The target, an ArsR family transcriptional regulator from Saprospira, had the sequence: MPTPVNKSYHFSDQETEIQFQFKDLRKIVLDLRALNHELRQKIVQLLLANGPMTVTQLYVKLRIEQSVASQHLAILRKANIVVAEREGKFIHYHIHQEQLEAVKALLLGLQ

The starting binder, a nanobody (VHH), had the sequence: EVQLVESGGGLVQAGGSLRLSCVASGIAVDRLSAAWYRQPPGNERDWVATIYKTDLNYADSVKGRFTVSRDNAKNTLYLQMNSLEPEDTATYYCWDFKRDIWGQGTLVTVSS

This is the structural model for those sequences.
């Protein structure tokens, strides 16, 4: 029921044809939204300063509950901004540097 | 069983270069998810760099001076350290953060 429904923007000038595919635009927005939260920015800052960290190390330093840290890490992981690594006892999260730089470049290009 | 052994530490003058090695056994180095850490005398361990597949990440204090690379033939991870400063003096460790396995470390001393 809600309006508006999905919209595509299409520049139909044949000499300058610029198309936004909805799936590409939606992914870009979701990636940017993953960084548009104070707590997720703090998580990224900790990982950039300290390298790979466990959920426990993160929630202790941030003074938040484990379930909250896990939820925000899942959002960052879905946007491919962090990677989870495990074969041993603990899962270590680390920054996916290429993706973080790509998202930052998009943000700077919008300003 | 995965084991990591660091080597190549020593005394070097400020401005100099040094290459550290982390020899892996029990795992191919191109499958290794690894990080370099360092512990300055009397201080906590500081993160230096991470290598994950082809993705490289460096602490701000070492960007542009340190480079991580692999040598698959020798099954070795390298840390190339250039433009060394006295503040780089530390014991350097490699860490398989996927398996939580640390090497024993190699001491680097940078003199004025």

The site comprised a helix end and adjoining loop of the target (Leu47 to Pro52), a strand surface carrying Val83, Glu85, Arg86, Glu87, His92, His94 and Ile95, and the entry to another helix (His96 to Glu98). Residues are numbered sequentially along each chain, without an antibody numbering scheme. Each mutant was made from the best design so far, the incumbent, and compared with it. All structures and effects described here were predicted computationally, and none was tested by experiment.

## Thr50→Val

Thr50, in the binder's CDR2, only grazed target Pro52. The Thr50→Val mutant showed greatly reduced predicted binding. It could not be placed reliably on the target. Valine is about the size of threonine but lacks its hydroxyl, which may have mattered, although the contacts did not explain so large a loss.

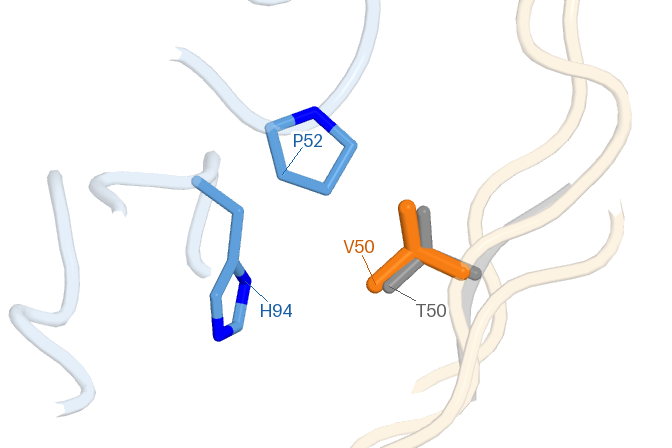
Thr50→Val beside target Pro52 and His94, with the old side chain in gray, the new one in orange and target residues in blue. Dashes in these pictures mark polar contacts in a single prediction; the text follows the consensus of the predictions, so the two can differ.

## Ser33→Gly

Ser33 of CDR1 made marginal contact with target Glu85. Prediction placed Ser33→Gly far below the incumbent. No dependable binding mode emerged. Glycine may have loosened the loop or removed a hydroxyl useful near the target's carboxylate.

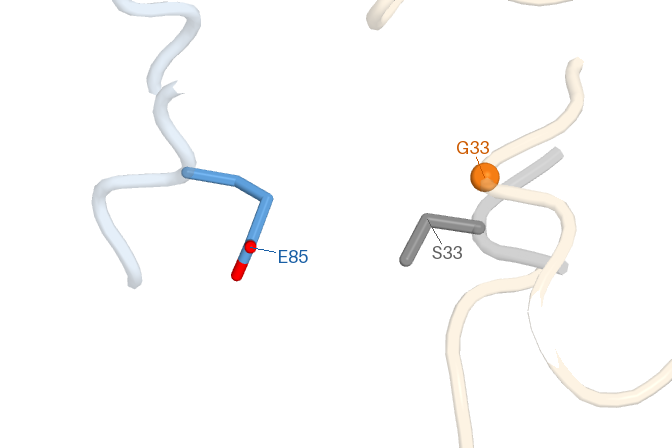
Ser33→Gly beside target Glu85.

## Leu56→Asp

The next change, Leu56→Asp, replaced a CDR2 residue that lightly brushed target Gln97. It was predicted to reduce binding. The mutant's orientation was uncertain, and since leucine had contributed little direct contact, the cause may have lain in the loop's conformation or the added charge.

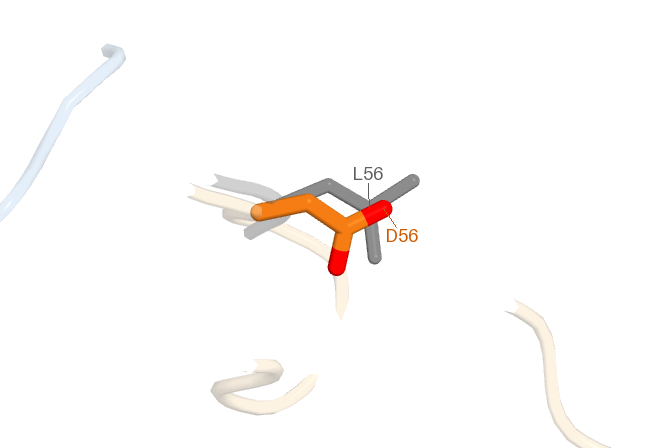
Leu56→Asp, with no target residue near enough to be drawn.

## Arg99→Lys

Arg99 of CDR3 lay against target Glu87 and formed a salt bridge with it. Arg99→Lys was, by prediction, probably a neutral change, and the incumbent was retained. Lysine preserved both interactions, suggesting that either long, positively charged side chain could serve.

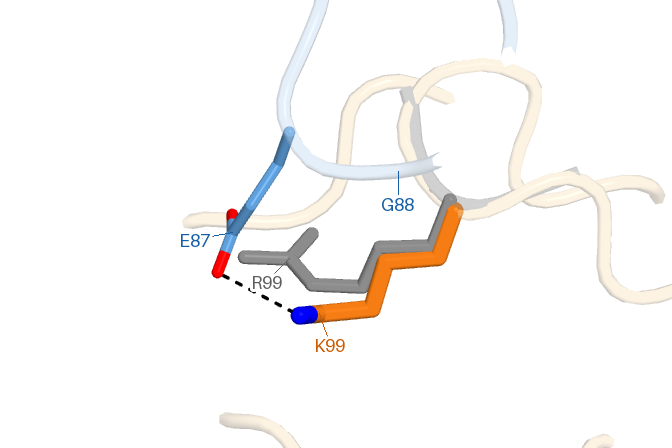
Arg99→Lys beside target Glu87 and Gly88.

## Asn57→Asp

Asn57 of CDR2 rested against target Gln97. With Asn57→Asp, modelled binding worsened sharply. No convincing complex was obtained. Aspartate keeps the shape of asparagine but exchanges a hydrogen-bond donor for a negative charge, which probably suited the nearby target backbone poorly.

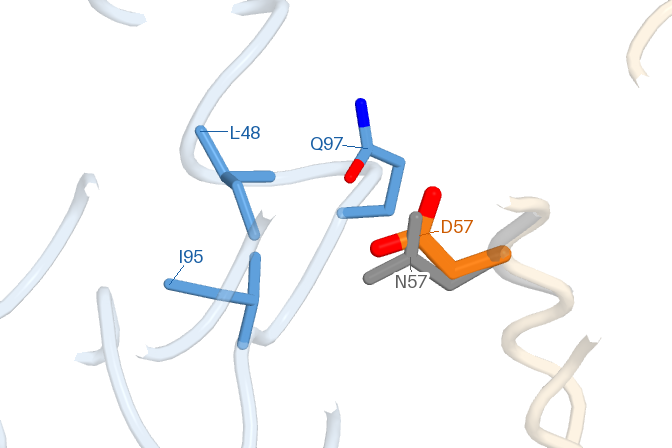
Asn57→Asp, laid onto the incumbent's pose, beside target Leu48, Ile95 and Gln97.

## Arg99→Leu

Arg99→Leu put a hydrophobic residue in place of the binder's salt-bridge partner for target Glu87. The mutant showed reduced predicted binding. Its position on the target was unresolved, but the contrast with lysine suggested that the positive charge was useful.

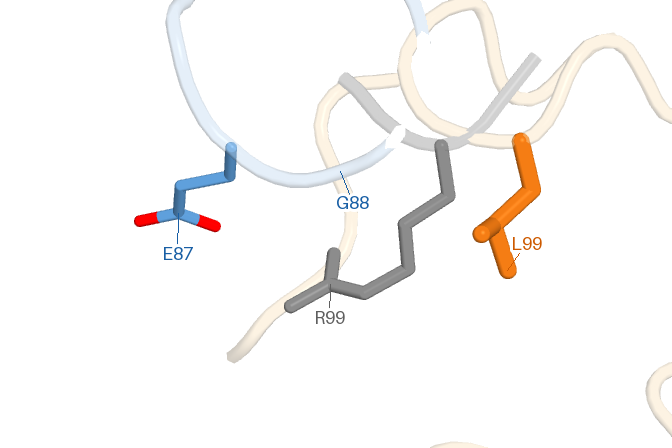
Arg99→Leu beside target Glu87 and Gly88.

## Tyr52→Gln

The binder's Tyr52, in CDR2, covered target Val83, Glu85 and His94 and hydrogen-bonded to Glu85. The calculation put Tyr52→Gln far below the incumbent. It yielded no reliable arrangement of the two chains. Glutamine can form hydrogen bonds, but presumably could not replace the broad aromatic face on the target's strands.

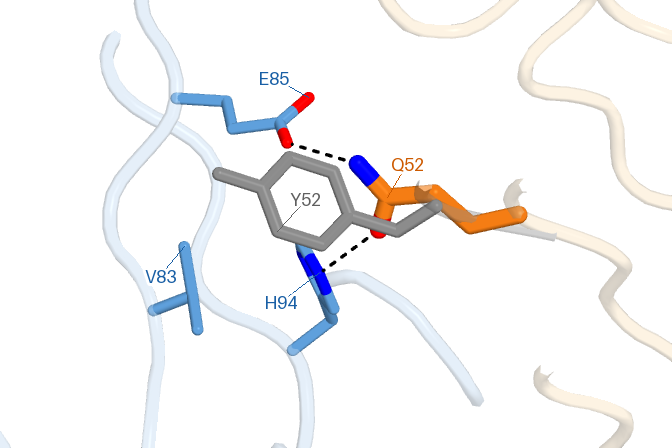
Tyr52→Gln beside target Val83, Glu85 and His94.

## Lys98→Glu

Lys98 of CDR3 lay along target Arg86 and Glu87, with backbone-to-backbone hydrogen bonds to Glu87 and Gly88. Lys98→Glu was predicted to weaken binding greatly. The mutant had no well-defined placement. Although glutamate could in principle make the same backbone bonds, its charge was probably repelled by target Glu85 and Glu87.

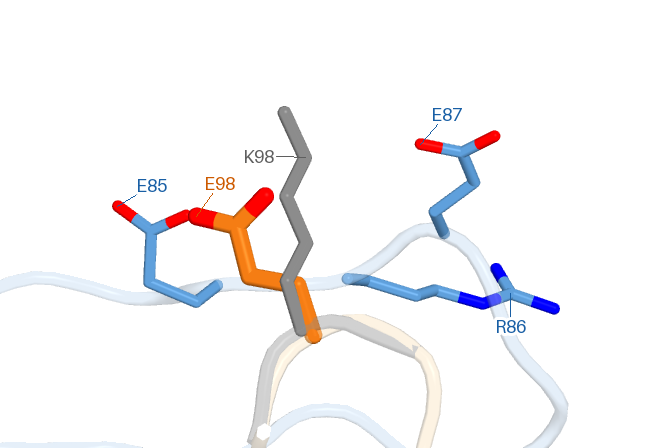
Lys98→Glu, laid onto the incumbent's pose, beside target Glu85, Arg86 and Glu87.

## Phe97→Val

The binder's Phe97, in CDR3, contacted target Pro52, Glu85 and His94, while its backbone hydrogen-bonded to target His92. The Phe97→Val mutant was expected to be a much poorer binder. Its complex could not be modelled with confidence. A short, branched side chain probably could not span the target's loop and strands as the ring had.

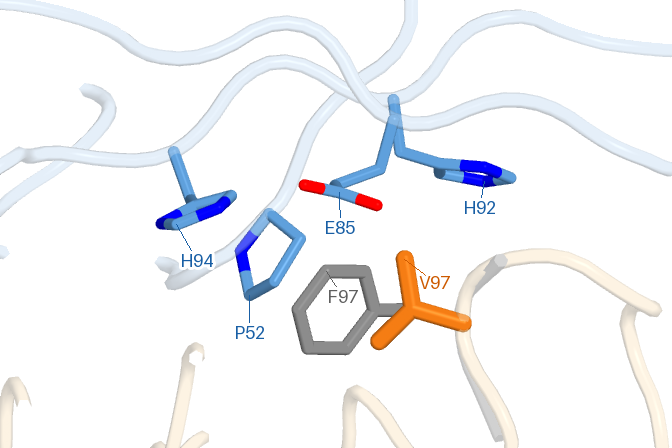
Phe97→Val, laid onto the incumbent's pose, beside target Pro52, Glu85, His92 and His94.

## Trp95→Thr

Trp95 of CDR3 pressed against target Pro52 and His92. With Trp95→Thr, predicted binding improved greatly, and the mutant became the incumbent.

Thr95 made no persistent target contact, but the binder's framework residue Trp47 gained contact with target Pro52. Hydrogen bonds were lost from binder Tyr37 to the target's Asn50 backbone, from binder Tyr52 to target Glu85, and between the backbones of binder Lys98 and target Glu87. These contacts alone did not explain the gain. One possibility is that removing the bulky indole allowed the surrounding surfaces to settle together more comfortably.

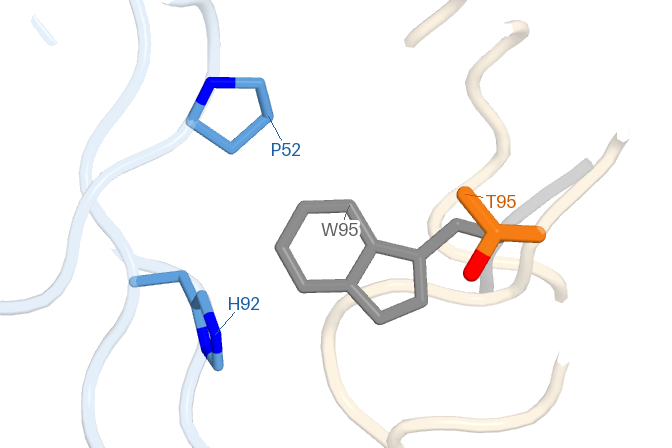
Trp95→Thr beside target Pro52 and His92.

## Asp55→Ala

Asp55 of CDR2 touched target His96 and Gln97 and hydrogen-bonded to the backbone of Gln97 and Glu98, close to the latter's negative charge. Made in the Thr95 background, Asp55→Ala showed much weaker predicted binding. No trustworthy pose was found. Aspartate had probably capped the target helix by accepting bonds from its exposed backbone amides, a benefit that apparently outweighed any repulsion.

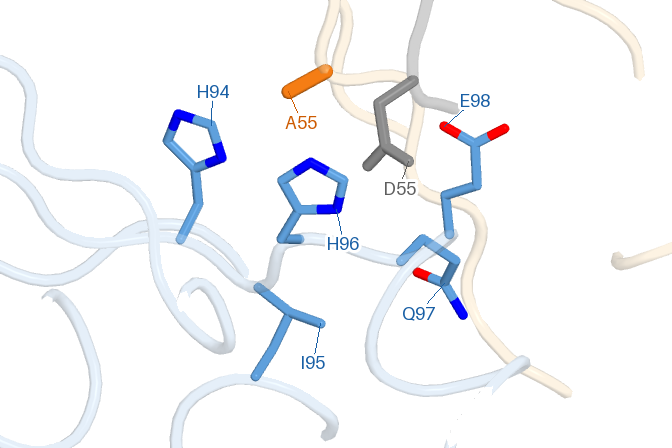
Asp55→Ala beside target His94, Ile95, His96, Gln97 and Glu98.

## Asp55→Ser

Asp55→Ser offered a neutral hydroxyl in place of the carboxylate that bonded to the target's Gln97 and Glu98 backbone. Prediction placed it far below the incumbent. Serine hydrogen-bonded to target Glu98 but did not reproduce the other contacts, suggesting that polarity alone was insufficient at this helix end.

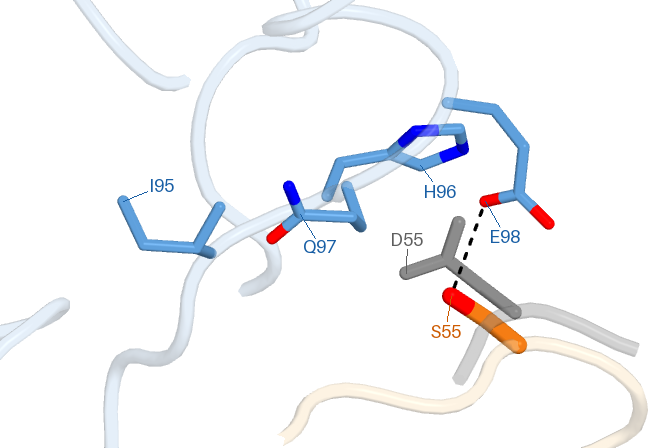
Asp55→Ser beside target Ile95, His96, Gln97 and Glu98.

## Arg99→Pro

In the Thr95 incumbent, binder Arg99 still leaned on target Glu87, though without a clear salt bridge. Arg99→Pro was predicted to reduce binding severely. The resulting pose was uncertain. Besides removing the charge, proline restricts the backbone and may have distorted CDR3.

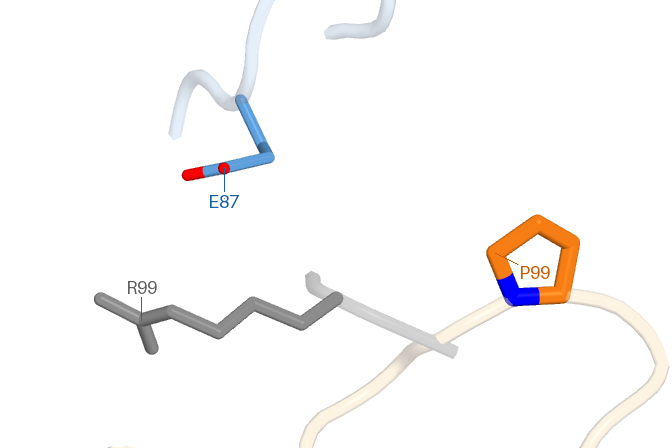
Arg99→Pro, laid onto the incumbent's pose, beside target Glu87.

## Tyr52→Arg

Binder Tyr52 still covered target Val83, Glu85 and His94, now without its hydrogen bond. The Tyr52→Arg mutant was computed to be a far worse binder. It adopted no reliable binding mode. As with glutamine, loss of the ring was the likely cause, despite a charge complementary to target Glu85.

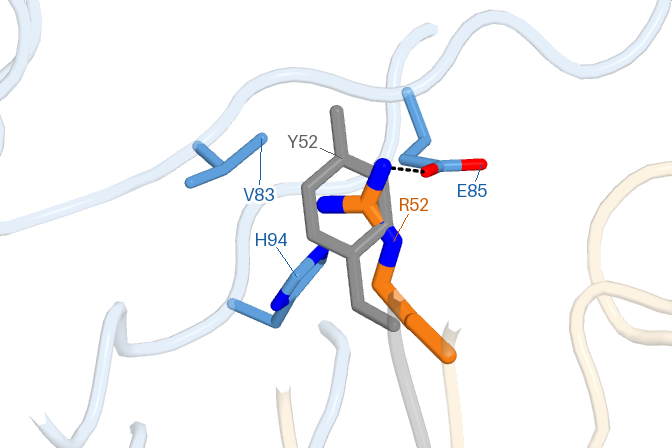
Tyr52→Arg beside target Val83, Glu85 and His94.

## Asn57→Arg

Binder Asn57 at this stage contacted target Ile95 and Gln97. With Asn57→Arg, predicted binding worsened. Arginine kept those neighbours, reached target Leu48, and hydrogen-bonded to the Leu48 backbone and to Gln97, but binder Trp47 lost its contact with target Pro52. The longer side chain may have gained local interactions at the expense of the overall fit.

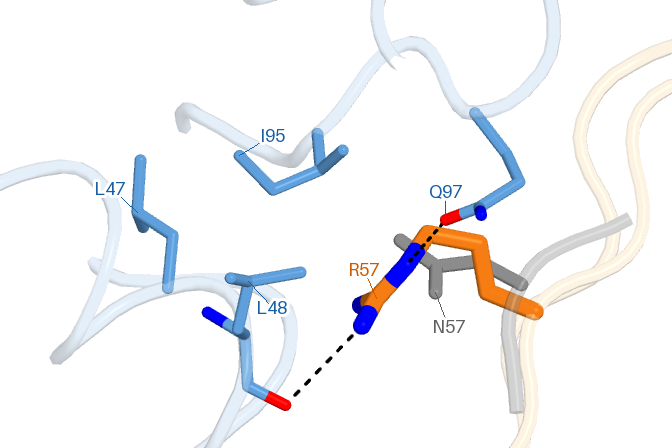
Asn57→Arg beside target Leu47, Leu48, Ile95 and Gln97.

## Asp55→Gln

Asp55→Gln placed a longer, neutral side chain where aspartate met target His96, Gln97 and Glu98. The mutant showed reduced binding in the prediction. Glutamine touched and hydrogen-bonded to target His96, which perhaps made the loss milder than with alanine or serine, but the bonds to the helix backbone were absent.

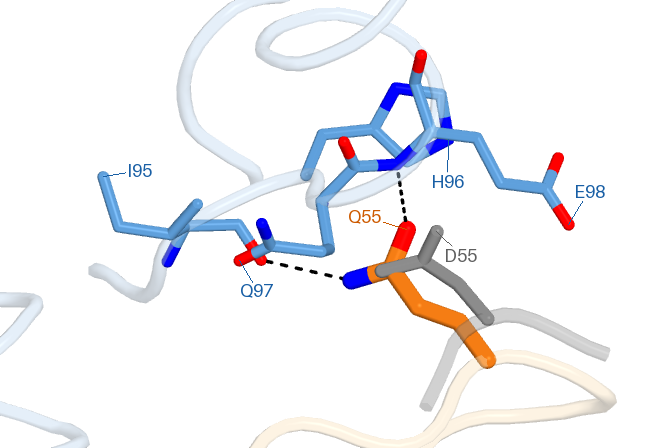
Asp55→Gln beside target Ile95, His96, Gln97 and Glu98.

## Thr50→Leu

Binder Thr50 lay just within reach of target Pro52 and His94. The calculation placed Thr50→Leu above the incumbent, and the change was carried forward with Thr95. Leucine packed against both target residues, probably filling space that threonine had left open. Valine had lacked this extra reach, although it was tried with Trp95 still present, so the comparison was indirect.

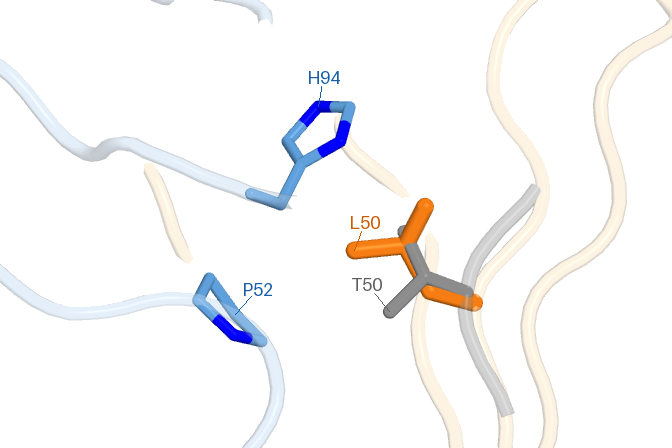
Thr50→Leu beside target Pro52 and His94.

## Arg99→Ile

With Leu50 and Thr95 in place, binder Arg99 continued to rest on target Glu87. Arg99→Ile was predicted to reduce binding. Isoleucine made no lasting target contact. Like leucine and proline, it lacked the length and positive charge that appeared to suit this acidic edge of the site.

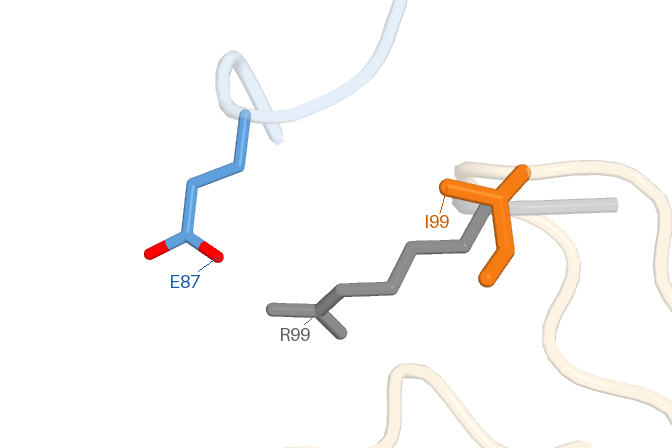
Arg99→Ile beside target Glu87.

## Tyr52→Arg in the Leu50 background

Tyr52→Arg again replaced the binder's ring over target Val83, Glu85 and His94, this time with Leu50 nearby. The mutant was expected to bind much more weakly than the incumbent and was not retained.

Arginine contacted target Glu85 and His94 and formed a salt bridge with Glu85, but did not engage Val83. Binder Asp55 gained a hydrogen bond to target His94 while losing its packing against His96 and Gln97 and its bond to the Gln97 backbone. The salt bridge apparently could not compensate for the missing ring and the disturbed helix cap.

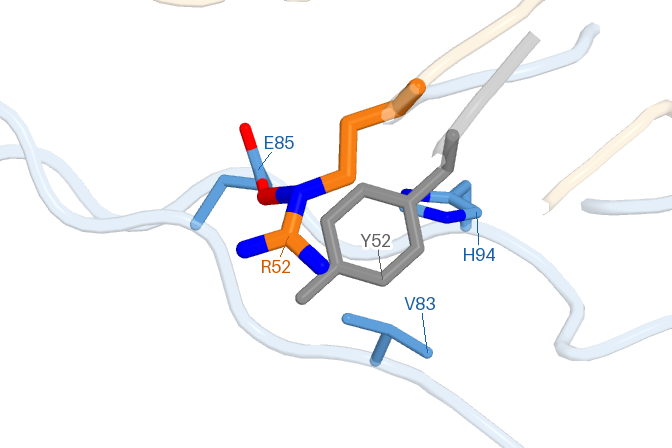
Tyr52→Arg in the Leu50 background, beside target Val83, Glu85 and His94.

## The resulting design and the target's preferences

The best design carried Thr50→Leu/Trp95→Thr and was predicted to bind far better than the starting nanobody, with a confidently modelled interface. Its sequence was: EVQLVESGGGLVQAGGSLRLSCVASGIAVDRLSAAWYRQPPGNERDWVALIYKTDLNYADSVKGRFTVSRDNAKNTLYLQMNSLEPEDTATYYCTDFKRDIWGQGTLVTVSS

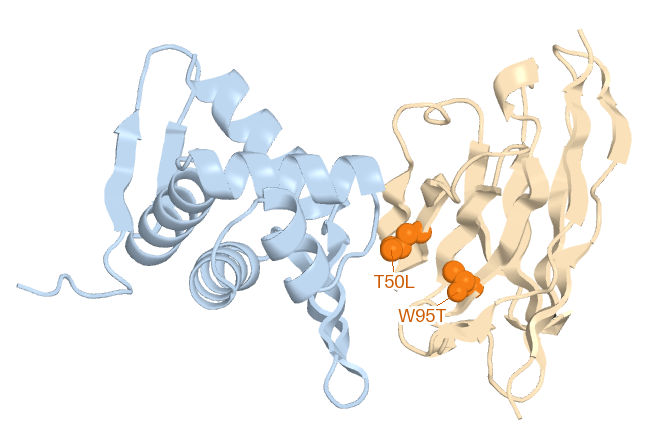
The final complex, with the target in pale blue, the binder in pale orange and the side chains changed by Thr50→Leu/Trp95→Thr as orange spheres.

The predictions favored a binder that covered target Pro52 and the neighbouring strands with aromatic and hydrophobic side chains. In the final design, binder Trp47 lay over target Asn50 to Pro52, Leu50 reached target Pro52 and His94, Tyr52 covered target Val83, Glu85 and His94, and Phe97 spanned target Pro52, Glu85, His92 and His94. The value of bulk depended on position: leucine was preferred to threonine at binder position 50, whereas threonine was strongly preferred to tryptophan at 95.

Around this core, the predictions favored specific polar partners. These were binder Asp55 for the backbone at the start of the target helix, and binder Asn57 and Ser33, which in the final model hydrogen-bonded to the target's Ile95 backbone and to Glu85, respectively. Long, positive side chains were preferred at binder positions 98 and 99, near target Glu87.

The changes to avoid, on these predictions, were removing the binder's rings at 52 or 97, replacing Asp55, introducing acidic residues at 56, 57 or 98, and placing glycine at 33, valine at 50, arginine at 57 or a nonpolar residue at 99. An added hydrogen bond or salt bridge was not favored where it came at the cost of the surrounding fit.